Mutating a nanobody against cob(I)alamin adenosyltransferase

Covering a hydrophobic surface is favorable, but stripping water from a charged group is costly unless a polar partner takes its place. This site on cob(I)alamin adenosyltransferase, from unclassified Lachnospiraceae, posed both problems at once: its helices and strands placed leucines and a phenylalanine among aspartates, glutamates and lysines. All structures and outcomes here came from computation, and none was measured.

Target sequence: MVHIYYGNGKGKTTAATGLALRAASRGYQVLFVQFLKDGTSGEIACLRKMDGVDVLTQKGSYPFFSSMTEEQKEAAAKEYSDLADKGLLFLKEEGKAKRLLVLDEVLHAIRYHLLPEERLLELLSYSNETREIVLTGYNPSERILSAADYITEMQKVRHPYDVGITSREGIEW

Starting nanobody: QVQLQESGGGLVQPGGSLRLSCAASGTTSDPFLMGWYRQAPGKERELVASIMGKGNTNYAESVEGRFTISRDNVKNTLYLQMNSLKPEDTAMYYCRDLYYDSWGQGTQVTVSS

Here is the predicted structure of the unmutated complex.
């Protein structure tokens, strides 16, 4: 089945991480793919240590999207295409184990035109009763929403950033 | 682009063991998903075993419990340990990198009295 955690609120990656933990505990093979981040957050380190969980992150270091040069956008787009290709192979590979593919921040990558929407729709077409797919990010298209079985919107009601408190270790990263 | 070279095939009696090796070379990204396939004469090529990431493995039912896939990422080498060999295991065995869709030339395994 296909799961979406989207919106402007906190908790999207945390929810996807929690589902990855639950699935791995029941013998799923998990591939956790992270877009737009360099893999330095605390949950990534923990996921890499978990039996049954593999993590893929970008290798390049890039500024925030608004600060990327065109060369940096091209490099990121190439890396994200490679990540999507590996996600596709993970879904298509035959085997007895149930699989969970997490595409963390993939909806942001699409919004920034760093990954074509058609690539994600192709991945979603391989979902079934033994192939779970989780998407996180912001503002999915109607085509992506129509492909999902679980849809959860996380709306910000209040956030410390609005009063000048910035990201904190162990909480936002 | 990845170049793959198999070795370790040969003639063995039923109940015997062989260890196949597949050396990978060429342009490197970290190996993601690799596998062993086999093709008996007149039959289609079939998956024997695959390995992803840290050691998430899959086996064909016909070899489960007898064959073990493994890899050494330092040496860029994929292995297939084949125990309790049977005549039906006779085939050409191929190594594959599934990301690059690259195949080796194959190594013959023959199991006969």

Numbering is sequential along each chain, with no antibody scheme, and residues belong to the binder unless assigned to the target. Each variant was made from the best design so far, called the working design.

Variant 1. With Tyr99→Asp, the binder was predicted to bind less readily. In CDR3, Tyr99 had hydrogen-bonded to target Asp82 and rested against target Asp85, Lys86 and Leu89. The mutant could not be placed reliably. Losing the ring and bringing a carboxylate toward the target's aspartates were both plausible costs, and tyrosine stayed.

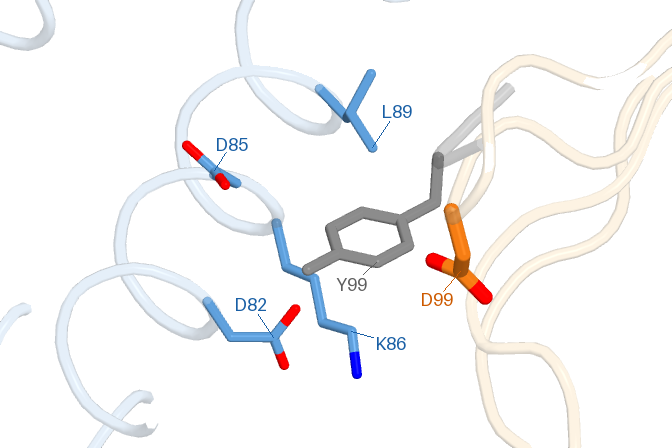
Tyr99→Asp, with the old side chain in gray, the new one in orange, and target Asp82, Asp85, Lys86 and Leu89 in blue. Throughout, dashed lines are the polar contacts of just the one model drawn; some don't hold up in repeat predictions, and the text doesn't count them.

Variant 2. Predicted affinity following Gly53→Asp turned out higher. This CDR2 position only grazed target Asp54, before and after. Elsewhere, Phe32 reached target Leu89 and Asn56 gained a hydrogen bond to the backbone of target Val30, while Lys54 lost hydrogen bonds to the target backbone. The aspartate's own contacts did not explain the gain, which may have been indirect. It entered the working design.

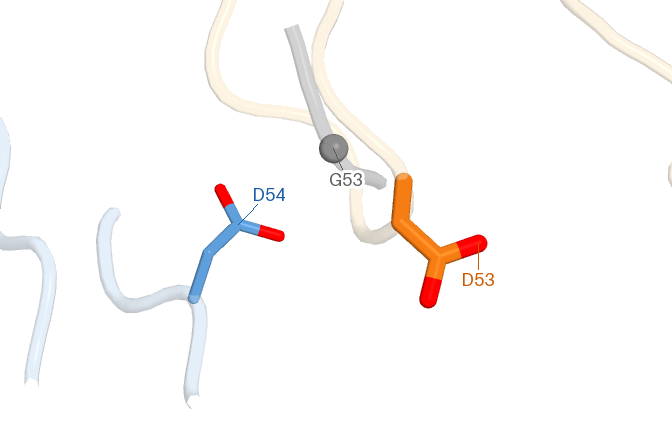
Gly53→Asp beside target Asp54.

Variant 3. When Leu33→Ile/Ser50→Arg/Asp53→Asn was introduced, modelled binding was greatly weakened. Leu33 in CDR1 had lain against target Leu89 and Glu93, and Ser50 in CDR2 had hydrogen-bonded to that glutamate. No dependable complex emerged. Arginine may have been too bulky despite its complementary charge, but the mutations could not be judged separately, and all were dropped.

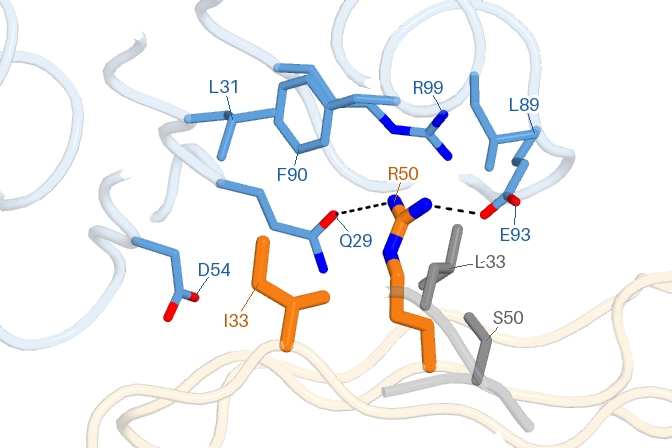
Ser50→Arg and Leu33→Ile with target residues including Leu89, Phe90, Glu93 and Arg99.

Variant 4. Carrying Gly55→Tyr/Tyr99→Arg, the binder was expected to bind less readily. In CDR2, Tyr55 met target Asp51, where glycine had only brushed target Asp54. Arg99 replaced the hydrogen bond to target Asp82 with a salt bridge, but also sat near the positive charge of target Lys86. Repulsion there, or lost glycine flexibility, could have outweighed the new contacts. Neither mutation was kept.

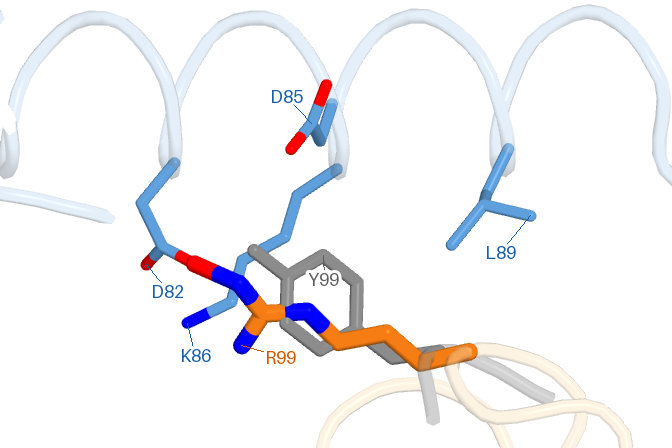
Tyr99→Arg among target Asp82, Asp85, Lys86 and Leu89.

Variant 5. Computed affinity following Asp30→Asn/Ser50→Pro/Tyr99→Leu was far lower, and the binder's placement became uncertain. The mutations removed the CDR1 charge that had paired with target Lys59, along with the hydroxyls that had bonded to target Glu93 and Asp82. Proline might also have distorted the backbone. No single cause could be assigned, and the working design stood.

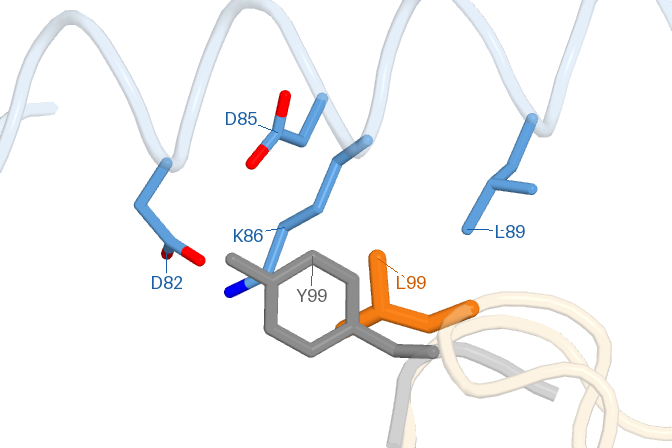
Tyr99→Leu near target Asp82, Asp85, Lys86 and Leu89.

Variant 6. When Leu98→Tyr was introduced, predicted binding was essentially unchanged. In CDR3, Leu98 had packed against target Leu89, whereas tyrosine only skimmed target Leu89 and Glu93. Met52 picked up target Leu31 as Leu33 let go of target Leu89. These exchanges apparently balanced, and leucine remained.

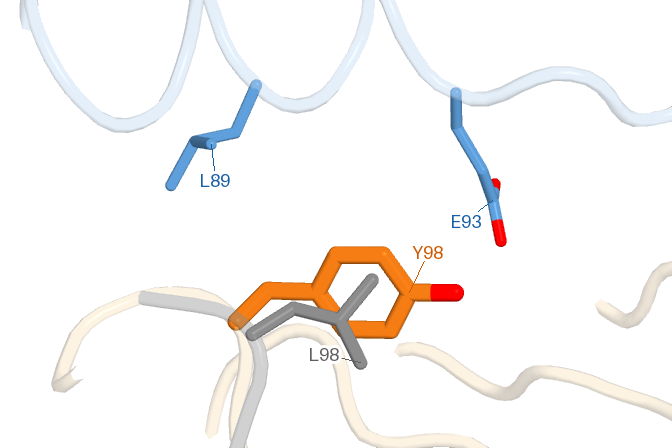
Leu98→Tyr beside target Leu89 and Glu93.

Variant 7. With Asn56→Ala, the binder was predicted to bind far less readily. The CDR2 asparagine had hydrogen-bonded to target Asp54 and the backbone of target Val30 and Gly52, while leaning on target Gln29. A methyl group cannot form such bonds, and the mutant had no reliable placement. The loop seemed to depend on asparagine in this sequence context, and the mutation was discarded.

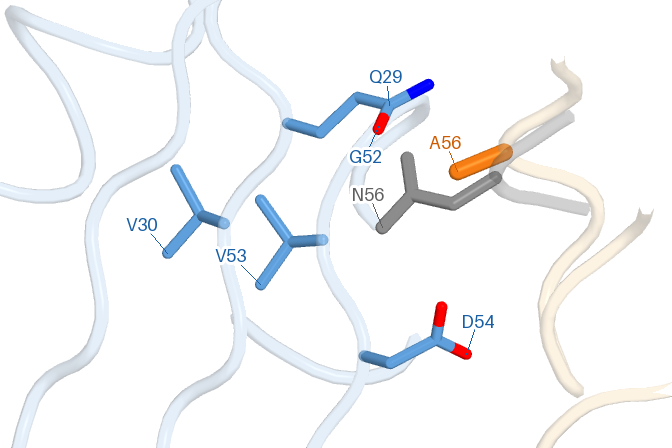
Asn56→Ala with target Gln29, Val30, Gly52, Val53 and Asp54.

Variant 8. Modelled affinity following Asp30→Thr/Leu98→Tyr turned out higher. Thr30 gave up the salt bridge to target Lys59 and held no consistent contact. The binder shifted, and Tyr98 now lay against target Leu89 and Glu93, hydrogen-bonding to the latter. Framework Leu47 also reached that glutamate, and Met52 gained target Gln29 and Val53, although Phe32 and Leu33 lost some packing. Since tyrosine alone had been neutral, releasing the salt bridge may have allowed a position that suited it. Both mutations were carried forward.

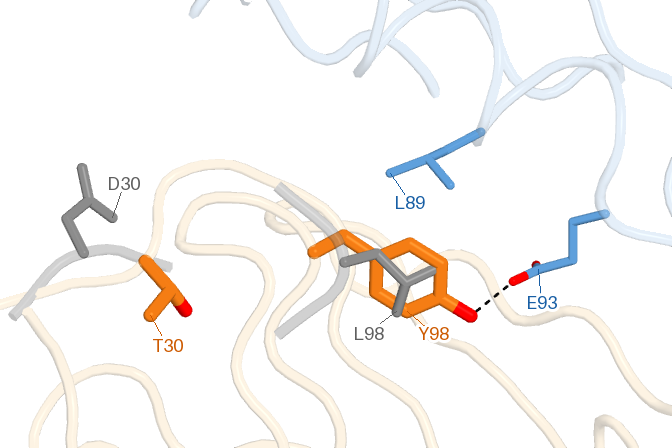
Leu98→Tyr and Asp30→Thr with target Leu89 and Glu93, the old binder superimposed on the new pose.

Variant 9. When the reversion Tyr98→Leu was introduced, computed binding was greatly weakened. Leucine still touched target Leu89 but lost target Glu93. The binder shifted again, restoring the Phe32 and Leu33 packing and surrendering the recent gains at Leu47 and Met52. Thr30 alone therefore did not account for the previous improvement, which appeared to need both mutations. Tyr98 stayed.

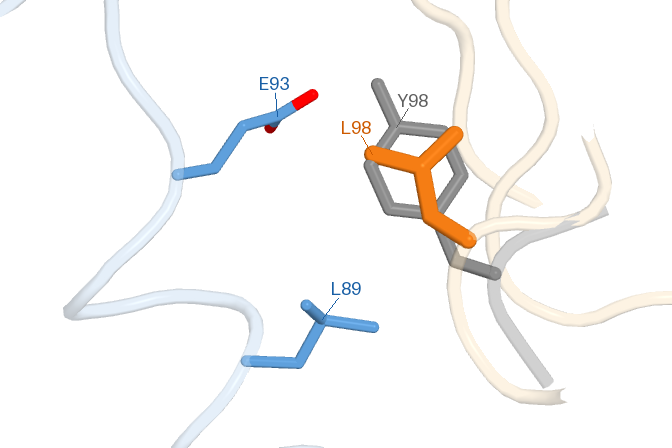
Tyr98→Leu with target Leu89 and Glu93, the old binder superimposed on the new pose.

Variant 10. Given Met52→Tyr, the binder was expected to bind less readily. In CDR2, Met52 had fitted against the target's strand residues Gln29, Val53 and Asp54. Tyrosine instead met target Phe90 and hydrogen-bonded to target Glu93, and the shifted binder lost the bond from the Asp53 backbone to target Asp54. A flexible chain probably followed the strands better than a rigid ring. Methionine was retained.

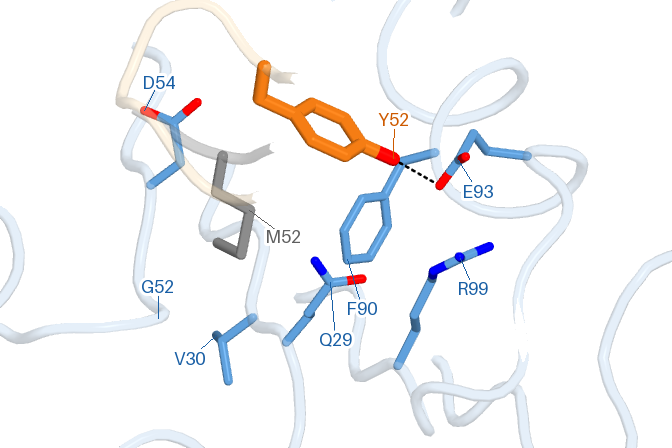
Met52→Tyr with target residues including Gln29, Asp54, Phe90 and Glu93.

Variant 11. Predicted affinity following Phe32→Val was far lower. Phe32 in CDR1 had nestled among target Leu31, Leu56, Lys86 and Phe90, spanning strands and helix. With valine, no trustworthy complex emerged. Though also hydrophobic, its short, branched side chain presumably could not fill that space, and phenylalanine stayed.

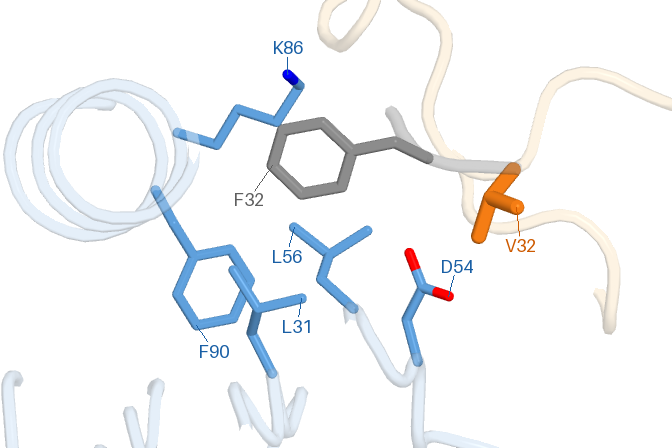
Phe32→Val among target Leu31, Asp54, Leu56, Lys86 and Phe90.

Variant 12. When Met52→Lys/Tyr99→Trp was introduced, modelled binding was greatly weakened and the binder's position was unresolved. By now Tyr99 lay against target Leu56, Lys59 and Lys86, hydrogen-bonding to target Lys59 and, through its backbone, to target Lys86. Tryptophan added bulk and removed the hydroxyl, while lysine put a charge where methionine had packed. Either could have been responsible, and neither was kept.

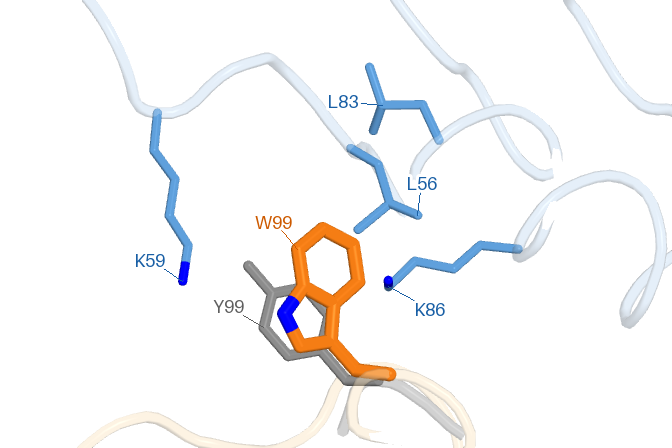
Tyr99→Trp with target Leu56, Lys59, Leu83 and Lys86, the variant superimposed on the earlier design's pose.

Variant 13. With Asp53→Ser/Asn56→Gly/Tyr98→Leu, the binder was predicted to bind more readily. Asp53 had come to sit near the like charge of target Asp54; serine kept the backbone hydrogen bond to that residue and added a side-chain bond. Gly56 gave up asparagine's bond to the backbone of target Gly52, Leu98 lost target Glu93, and Leu33 gained target Phe90. Relieved repulsion and a more pliable loop may have outweighed the losses, though no mutation's share was isolated. This became the working design.

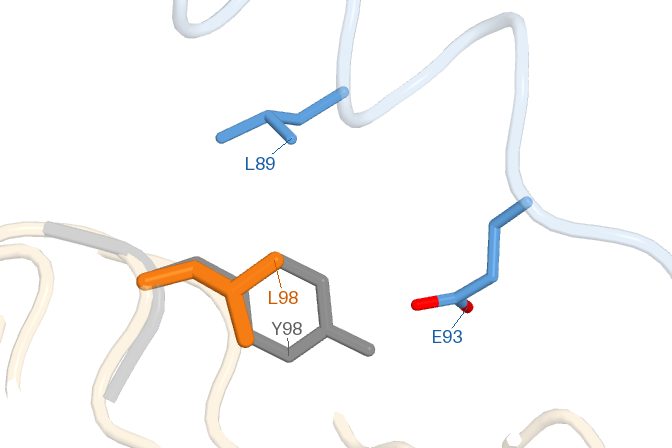
Tyr98→Leu beside target Leu89 and Glu93.

Variant 14. Computed affinity following Leu98→Tyr turned out about the same. Tyrosine traded contact with target Leu89 for packing and a hydrogen bond at target Glu93. Tyr37 also bonded to that glutamate, but Leu33 and Met52 lost some packing. With CDR2 altered, the ring apparently offered no net advantage, and Leu98 remained.

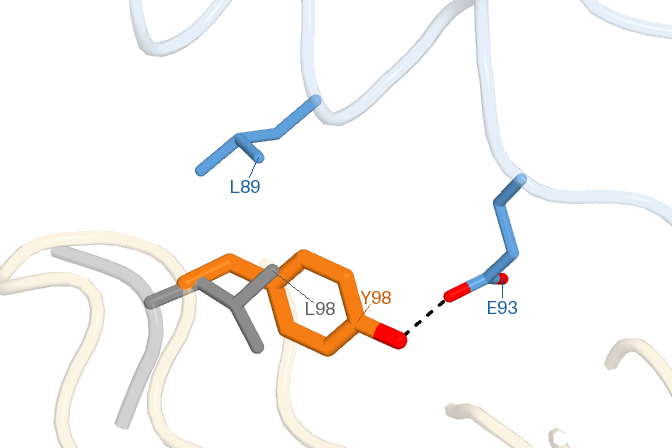
Leu98→Tyr next to target Leu89 and Glu93.

Variant 15. When Lys54→Leu was introduced, predicted binding was greatly weakened. Lys54 in CDR2 had lain along target Met50 and Asp51, its backbone bonded to that of target Gly52. Leucine engaged target Asp54 instead, while Leu33 lost target Phe90 and Tyr99 lost its packing against target Leu56 and its bond to target Lys59. Lysine's length and charge may have suited the acidic loop and steadied the wider interface. It was retained.

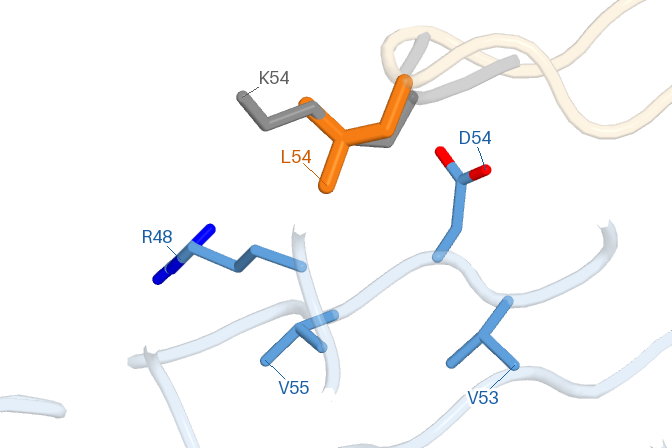
Lys54→Leu with target Arg48, Val53, Asp54 and Val55, the old binder superimposed on the new pose.

Variant 16. Bearing Phe32→Ile/Ser53→Arg/Gly56→His, the binder was expected to bind far less readily. Ile32 touched target Asp54 in place of the hydrophobic cluster. Arg53 bonded to the backbone of target Arg48 but approached its positive charge, and His56 made new contacts that included target Ala24 and Gly27. Losing the phenyl ring was a likely cost, given the valine result, although the other mutations may have contributed. None was adopted.

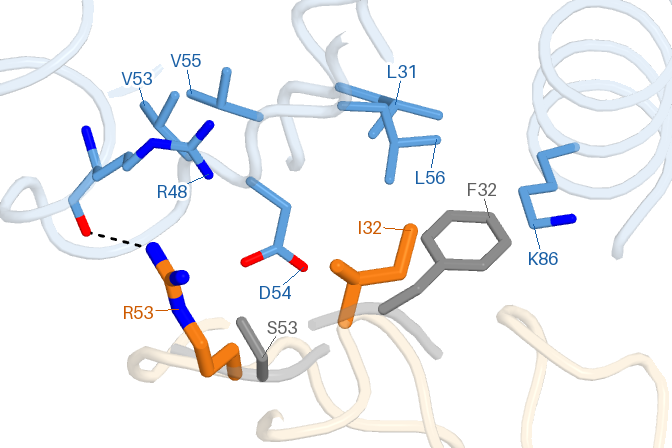
Phe32→Ile and Ser53→Arg with target residues including Leu31, Arg48, Asp54, Leu56 and Lys86.

The best design overall was variant 13, which differed from the start by Asp30→Thr/Gly53→Ser/Asn56→Gly. It was predicted to bind far better than the starting nanobody, and its interface was modelled with confidence.

Final nanobody: QVQLQESGGGLVQPGGSLRLSCAASGTTSTPFLMGWYRQAPGKERELVASIMSKGGTNYAESVEGRFTISRDNVKNTLYLQMNSLKPEDTAMYYCRDLYYDSWGQGTQVTVSS

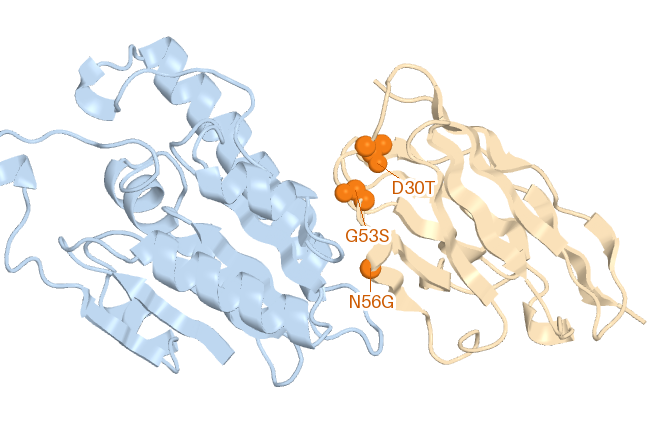
The whole final complex, with the target in pale blue, the binder in pale orange, and side chains that differ from the start as orange spheres.

The predictions favored aromatic anchors: Phe32 across target Leu31, Leu56 and Phe90, and Tyr99 combining packing with hydrogen bonds to target Lys59 and Lys86. In CDR2 they favored flexible methionine at 52 and long, positive lysine at 54. Small, polar serine at 53, facing target Asp54, was favored in combination with glycine at 56. Ser50 and Asn58 supplied hydrogen bonds to target Glu93, and framework Glu64 paired with target Lys96, though none of these was tested alone. Position 98 finally accepted either leucine or tyrosine, after needing tyrosine in an earlier context, so preferences deserve rechecking as a design changes.

The models argued against shrinking Phe32, putting tyrosine at 52 or leucine at 54, and placing an acid at 99. Alanine at 56 also fared badly in the early design. More tentatively, they disfavored new charges beside like charges on the target, even when a salt bridge or hydrogen bond came with them.